Mutating a nanobody against a Chloroflexota cupin protein

The target was a cupin type-2 domain-containing protein from Chloroflexota: MPFCNIKSRPELEVAPNAMTKTFWGENMLLSLIKLQPHTEVPTHRHTHEQVGIVLEGEVLLWIGNEQCLLKSGDCFIVPSNVDHGACTEASHSLIADIFSPIREEFIY

The starting binder was a nanobody (VHH) of 115 residues: QVQLVESGGALVQPGGSLRLSCAASGFTVSTALLRWYRQAPGKEREWVAGMYLFDGSTSYEDSVKGRFTISRDDARNTVYLQMNSLKPEDTAVYYCNVVIRQSYWGQGTQVTVSS

Predicted starting complex, target first:
Amino acid sequence: MPFCNIKSRPELEVAPNAMTKTFWGENMLLSLIKLQPHTEVPTHRHTHEQVGIVLEGEVLLWIGNEQCLLKSGDCFIVPSNVDHGACTEASHSLIADIFSPIREEFIY
Amino acid sequence: QVQLVESGGALVQPGGSLRLSCAASGFTVSTALLRWYRQAPGKEREWVAGMYLFDGSTSYEDSVKGRFTISRDDARNTVYLQMNSLKPEDTAVYYCNVVIRQSYWGQGTQVTVSS
């Protein structure tokens, strides 16, 4: 089915207080991740290229040696194998990420 | 190389005021997230206030709103927490924190609110 039902999709835990819902095709994976207030996604990296957009709220995001506060509508690019991480303060954040190729640990 | 040193903790009577300082070094201020946390005996560390240095925006935990104010002095690379109308439940070790691609913590300064 090409149309995804977000409401019925079970959540997958990415980190404490960071939950995602994922959908995938052949070469790309969409992740809709919600970070609660005062949440940290520790610095990590992966081979998958990642692009994203903040849908709601704000998030402090670092990619390589750069760090930026992103708000609703702001976009970002995480190149393959570049260290990155994020944290939230008083506001939650809802972020849409796309990974290519499919990120296997996010399949369920 | 990021270093944070808190000072200004003291014994204060209920209703009193106190200003904490956090001397920072080893980073430029422009994109950092500055925070104050506190930890009361036997409890987990809790967030108190935050400031994004990029635009100066601030946020506060509900129980301290209107009583505490986070501020900065860029020339001295120092962050402050002005605490007014102090209550016994504000008794804790207060920690300065900065996020620059990871969290850095100071050693803490003790605030005791008691009659």

Residues are numbered sequentially along each chain, not by an antibody scheme. All structures and binding outcomes here were computed by a predictive model, and none was measured in the laboratory.

The site combined target strand residues, including L60, W62, Q67, L69 and C87, with loop residues such as H38, T43, N65 and E89. Binder L33 and R35 (CDR1), W47 (framework) and Y52 (CDR2) gathered around target E89. Binder T31 (CDR1), V99 and R101 (both CDR3) made backbone hydrogen bonds to target Q67. Each mutation was made on the current lead, the best design up to that point, and compared with it.

Trial 1. L33->M changed a binder leucine that rested against target L60 and E89. The mutation was predicted to impair binding severely and was dropped. No reliable bound structure emerged, so one can only infer that the longer, flexible methionine fitted less well than leucine.

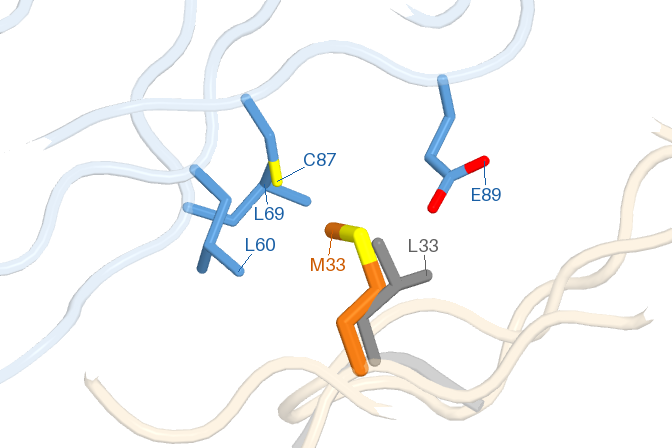
L33->M with target L60, L69, C87 and E89; in close-ups the old side chain is gray, the new one orange and target residues blue. In every panel, a dashed line is a polar contact in that particular model; some don't hold up in repeat predictions, and the text doesn't count them.

Trial 2. R101->W replaced an arginine that lay against target W62 and N65 and made backbone hydrogen bonds to T43, W62 and Q67. This was predicted to impair binding greatly, and arginine stayed. The nanobody could not be placed with confidence, perhaps because the rigid indole was too bulky.

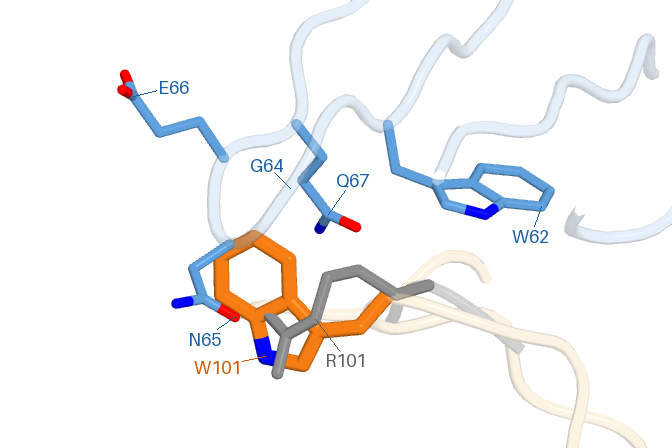
R101->W with target W62, N65 and Q67.

Trial 3. L33->A trimmed the leucine touching target L60 and E89 to a methyl group. It was predicted to impair binding sharply and was discarded. The modelled complex was uncertain, but alanine probably left too little nonpolar surface to cover target L60.

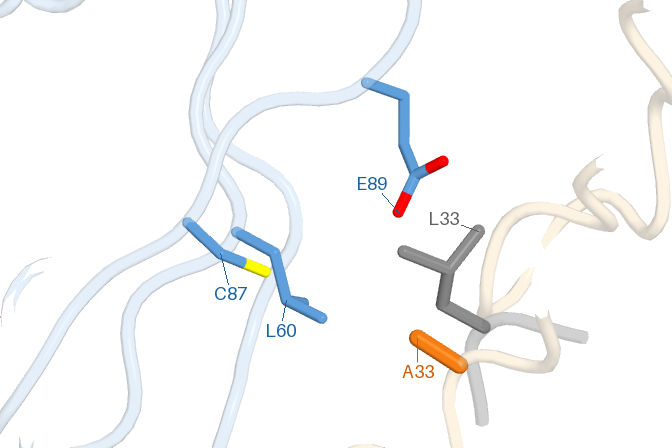
L33->A with target L60, C87 and E89.

Trial 4. F54->A removed a CDR2 aromatic ring that had no consistent contact with the target. The mutation was predicted to improve binding, and this design became the current lead. A54 made no consistent contact either. Elsewhere, binder R35 gained a salt bridge to target E89, binder W47 reached target A90, and binder Y52 traded its E89 contact for a hydrogen bond to the backbone of target L69. The effect was presumably indirect, with the smaller residue letting CDR2 settle differently.

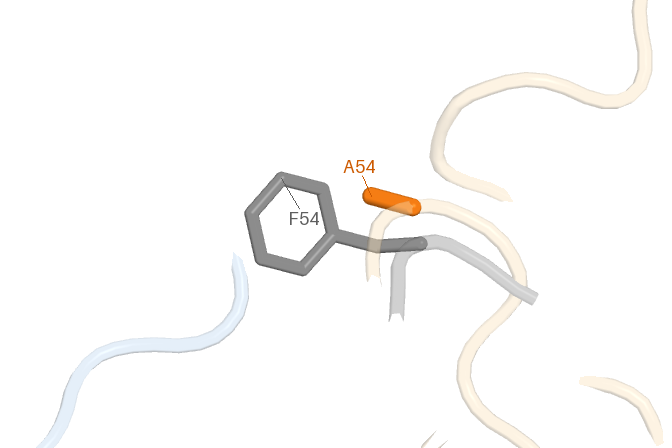
F54->A, with no target residue near enough to be drawn.

Trial 5. R101->I put a branched hydrocarbon in place of the arginine beside target W62 and N65. Isoleucine was predicted to impair binding strongly and was rejected. It still touched both residues and kept the backbone bonds to target W62 and Q67, though not to T43. These contacts hardly explained so large a loss; branching next to the backbone may have suited the loop poorly.

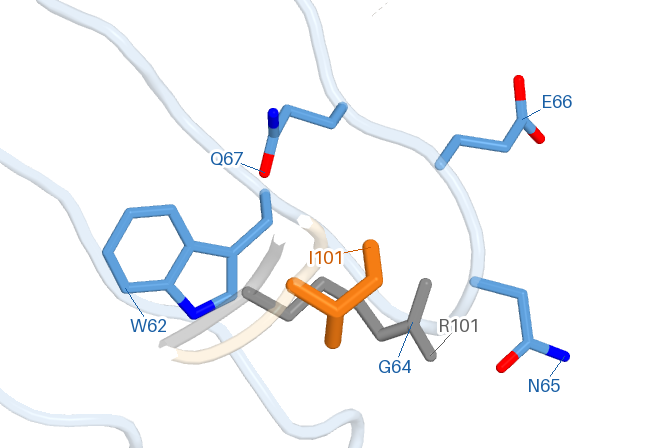
R101->I with target W62, N65 and Q67.

Trial 6. R101->H set a small polar ring where arginine met target W62 and N65. It was predicted to impair binding, so the current lead stood. Histidine preserved the old contacts, leaned on target Q67 and hydrogen-bonded to the N65 backbone. The added contacts apparently did not make up for arginine's reach or charge.

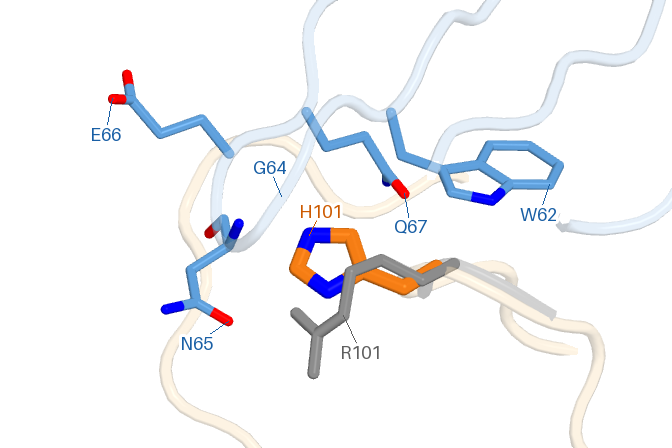
R101->H with target W62, N65 and Q67.

Trial 7. I100->F enlarged a CDR3 residue that only grazed target Q67. Phenylalanine was predicted to improve binding and joined A54 in the current lead. Its ring lay against Q67, plausibly because a flat aromatic face covers a glutamine side chain well. Binder R101 gained hydrogen bonds to target N65 and the G64 backbone, suggesting a better-seated loop. Binder Y52 returned to target E89 and gave up its L69 backbone bond, while binder W47 left target A90.

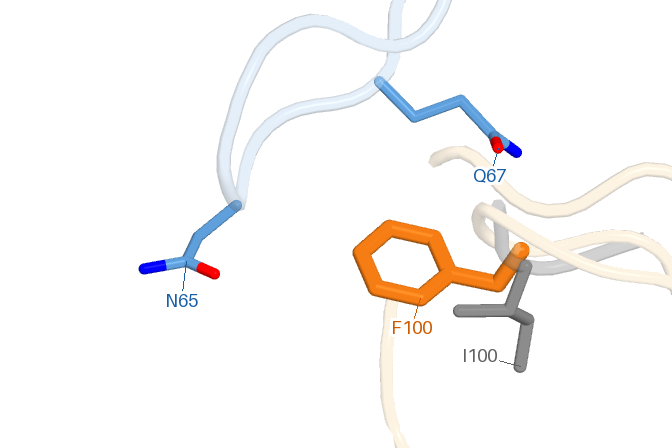
I100->F with target N65 and Q67.

Trial 8. L33->V shortened the side chain against target L60 and E89 by one carbon. This was predicted to impair binding severely, and leucine was kept. There was no trustworthy complex to inspect. Together with methionine and alanine, valine suggested that the position needed leucine's particular length and shape.

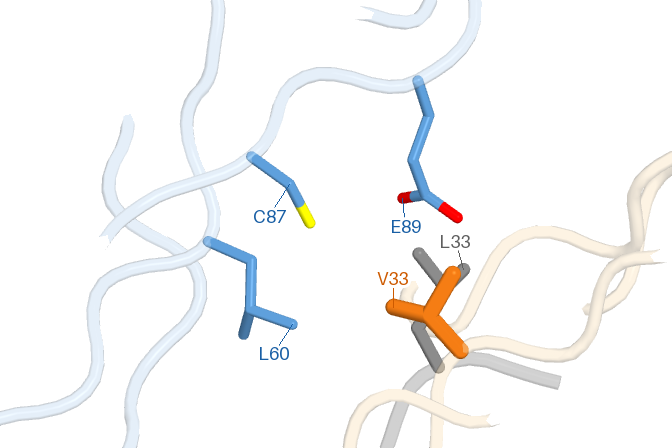
L33->V with target L60, C87 and E89.

Trial 9. Y52->M exchanged the tyrosine spanning target L60, L69 and E89 for a flexible chain. Predicted to impair binding greatly, it was not carried forward. Methionine held L69 and E89 but missed L60. Among other shifts, binder T31 lost its backbone bond to target Q67 and binder R35 gained a bond to the target T88 backbone. A broad ring was probably needed to cover both target leucines at once.

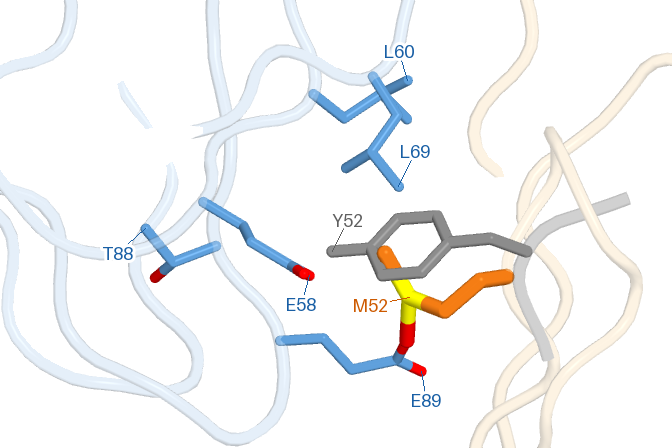
Y52->M with target L60, L69 and E89.

Trial 10. R101->K kept the charge of an arginine that now touched target W62 and N65 and hydrogen-bonded to N65 and the G64 backbone. Lysine was predicted to impair binding and was set aside. It retained the packing and the N65 bond and added a backbone bond to target T43, but lost G64. Its single amine likely could not serve as many partners as arginine's guanidinium group.

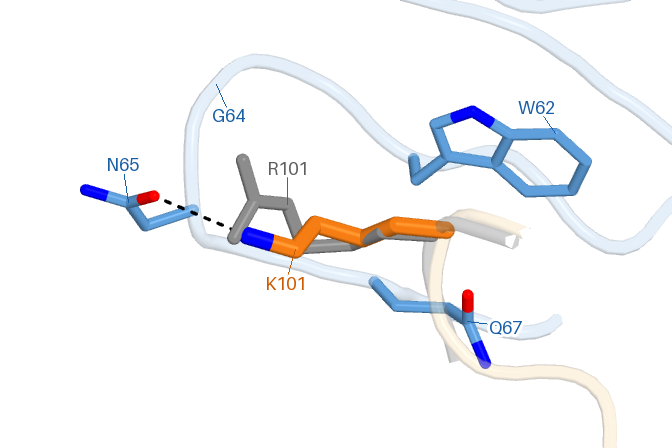
R101->K with target W62, G64, N65 and Q67.

Trial 11. Y52->L put a branched aliphatic side chain where tyrosine contacted target L60, L69 and E89. The swap was predicted to impair binding sharply, leaving the current lead unchanged. No dependable binding mode was found, which suggested that hydrophobicity alone could not replace tyrosine.

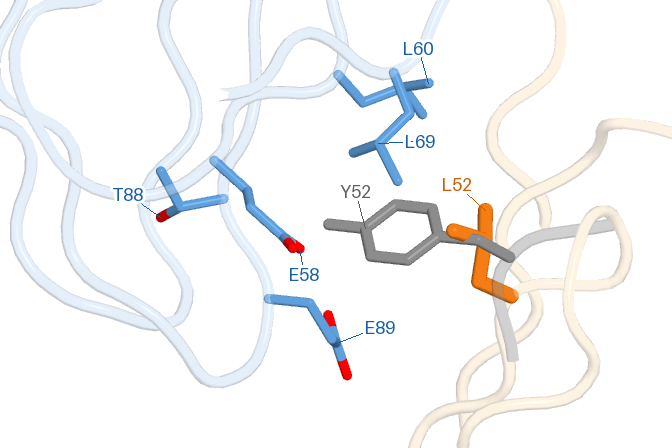
Y52->L with target L60, L69 and E89.

Trial 12. F100->H made the ring lying on target Q67 smaller and more polar. It was predicted to impair binding strongly, and phenylalanine remained. Histidine only brushed Q67, and the contacts of binder W47 and Y52 reverted to those seen just before trial 7. The larger, nonpolar face therefore seemed to matter more than simply having a ring.

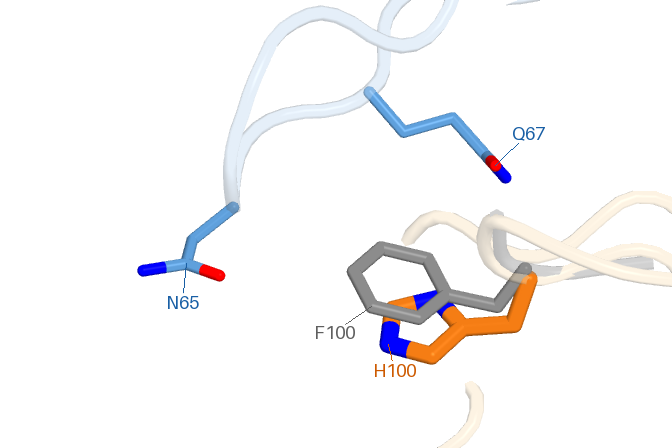
F100->H with target N65 and Q67.

Trial 13. R101->N substituted a short amide for the arginine engaging target W62, G64 and N65. Asparagine was predicted to impair binding severely and was dropped. It kept W62 and the G64 backbone bond but lost N65, which binder F100 now touched. Farther away, binder Y52 left target E89, and a salt bridge between binder D55 and target K71 disappeared. A shift across the interface may have contributed to the large penalty.

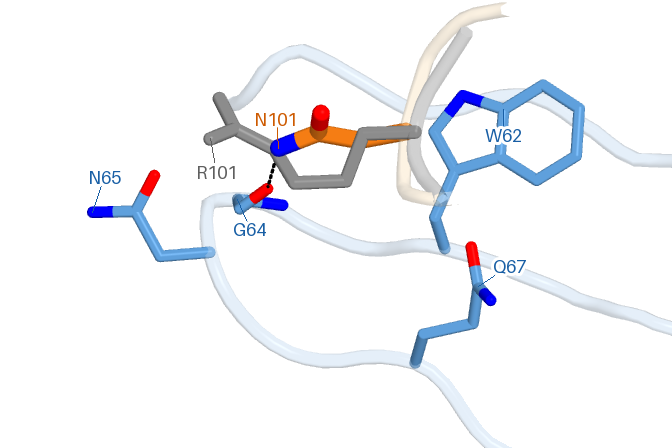
R101->N with target W62, G64, N65 and Q67.

Trial 14. V99->P altered a valine that sat against target L60 and made a backbone hydrogen bond to Q67. Proline was predicted to impair binding greatly and was rejected. The bound arrangement was unresolved. Proline lacks an amide hydrogen and restricts the backbone, either of which could have disrupted pairing with the target strand.

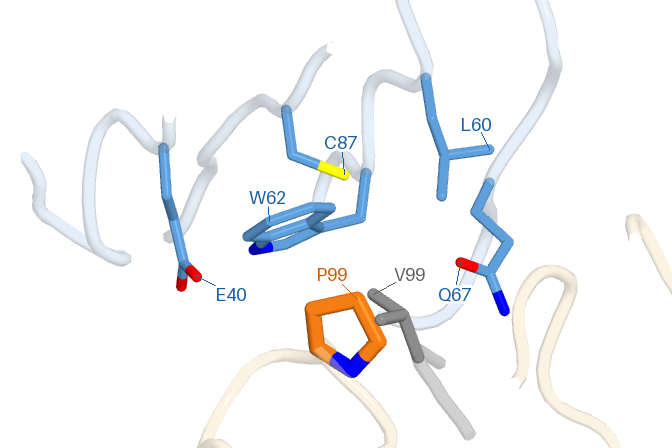
V99->P with target L60, W62, Q67 and C87.

Trial 15. R101->A cut back the side chain that reached target W62, G64 and N65. This was predicted to impair binding, and arginine was retained. Alanine touched W62 and made backbone bonds to target T43, W62 and Q67, but lost G64 and N65. Binder W47 and Y52 also stopped packing against target E89. The surviving backbone bonds may have limited the cost, although they had not done so for asparagine.

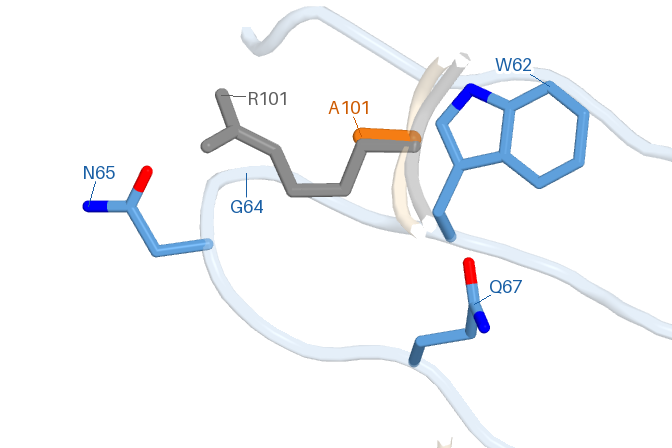
R101->A with target W62, G64, N65 and Q67.

Trial 16. Y52->V placed a small branched residue where tyrosine covered target L60, L69 and E89. It was predicted to impair binding strongly and was discarded. The nanobody's placement was too uncertain to yield contacts, but valine was presumably too short to span that patch.

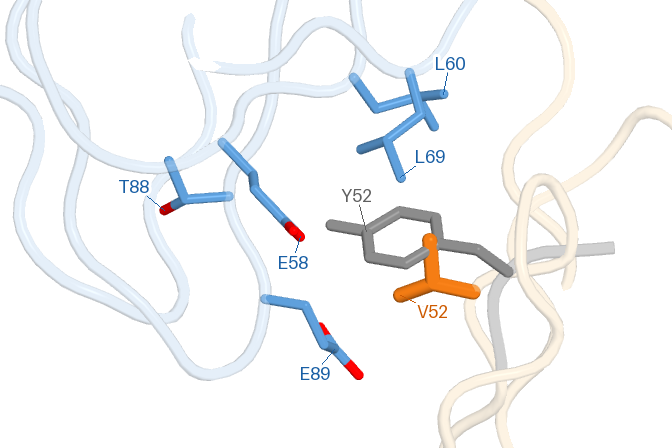
Y52->V with target L60, L69 and E89.

Trial 17. R101->G removed the whole side chain contacting target W62, G64 and N65. Glycine was predicted to impair binding, so the current lead held. It made only backbone bonds, to target T43, W62 and Q67, and binder W47 lost its packing against target E89. Glycine still cost less than tryptophan, isoleucine or asparagine had, suggesting that an ill-fitting side chain here was worse than none.

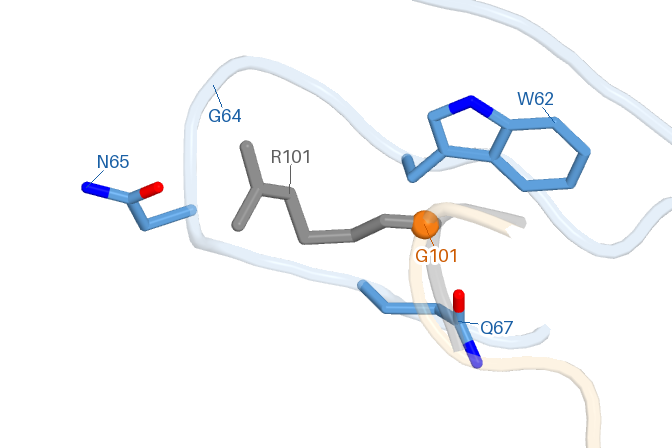
R101->G with target W62, G64, N65 and Q67.

Trial 18. R101->M offered a long, uncharged chain in place of the arginine at target W62, G64 and N65. The mutation was predicted to impair binding and was not kept. Methionine lay along W62 and N65 and maintained backbone bonding, but lacked the hydrogen bonds to G64 and N65. This pointed to a contribution from arginine's polar tip.

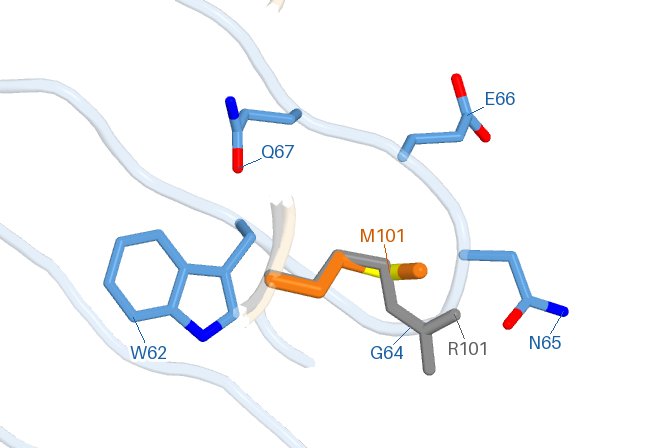
R101->M with target W62, G64, N65 and Q67.

Trial 19. A32->W added a large ring at a CDR1 position that scarcely reached target Q67. It was predicted to impair binding, and alanine stayed. Tryptophan engaged Q67 no more closely. Despite some new contacts elsewhere, binder W47 and Y52 lost packing against target E89, and binder R101 lost its backbone bond to target W62. The bulk probably nudged the nanobody out of position.

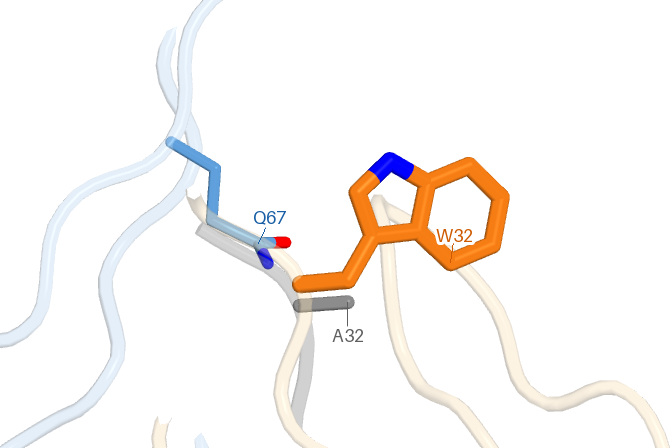
A32->W with target Q67.

The best design overall carried F54->A and I100->F, which together were predicted to improve binding greatly over the start, and its interface was modelled with confidence. Its sequence was: QVQLVESGGALVQPGGSLRLSCAASGFTVSTALLRWYRQAPGKEREWVAGMYLADGSTSYEDSVKGRFTISRDDARNTVYLQMNSLKPEDTAVYYCNVVFRQSYWGQGTQVTVSS

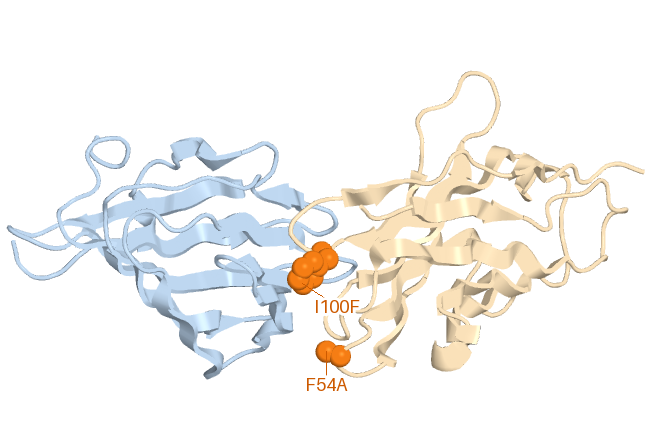
The whole final complex, with the target pale blue, the binder pale orange and the side chains from F54->A and I100->F as orange spheres.

The predictions favored a binder that held two patches of this target. Around target L60, L69 and E89, they preferred leucine at binder position 33 and the broad ring of tyrosine at 52; every substitute tried at either was heavily penalized. Binder W47 against target H38 and E89, and salt bridges from binder R35 and D55 to target E89 and K71 respectively, completed that side, although these residues were never varied.

Around target W62, N65 and Q67, the favored design made backbone hydrogen bonds from binder T31, V99 and R101. The predictions preferred a nonpolar aromatic ring at binder position 100 and arginine at 101, whose long stem and hydrogen-bonding tip outdid every replacement tried. They argued against proline at 99, histidine at 100 and especially tryptophan, isoleucine or asparagine at 101. At binder positions 32 and 54, which had little or no contact with the target, they favored alanine over the bulky aromatics tested.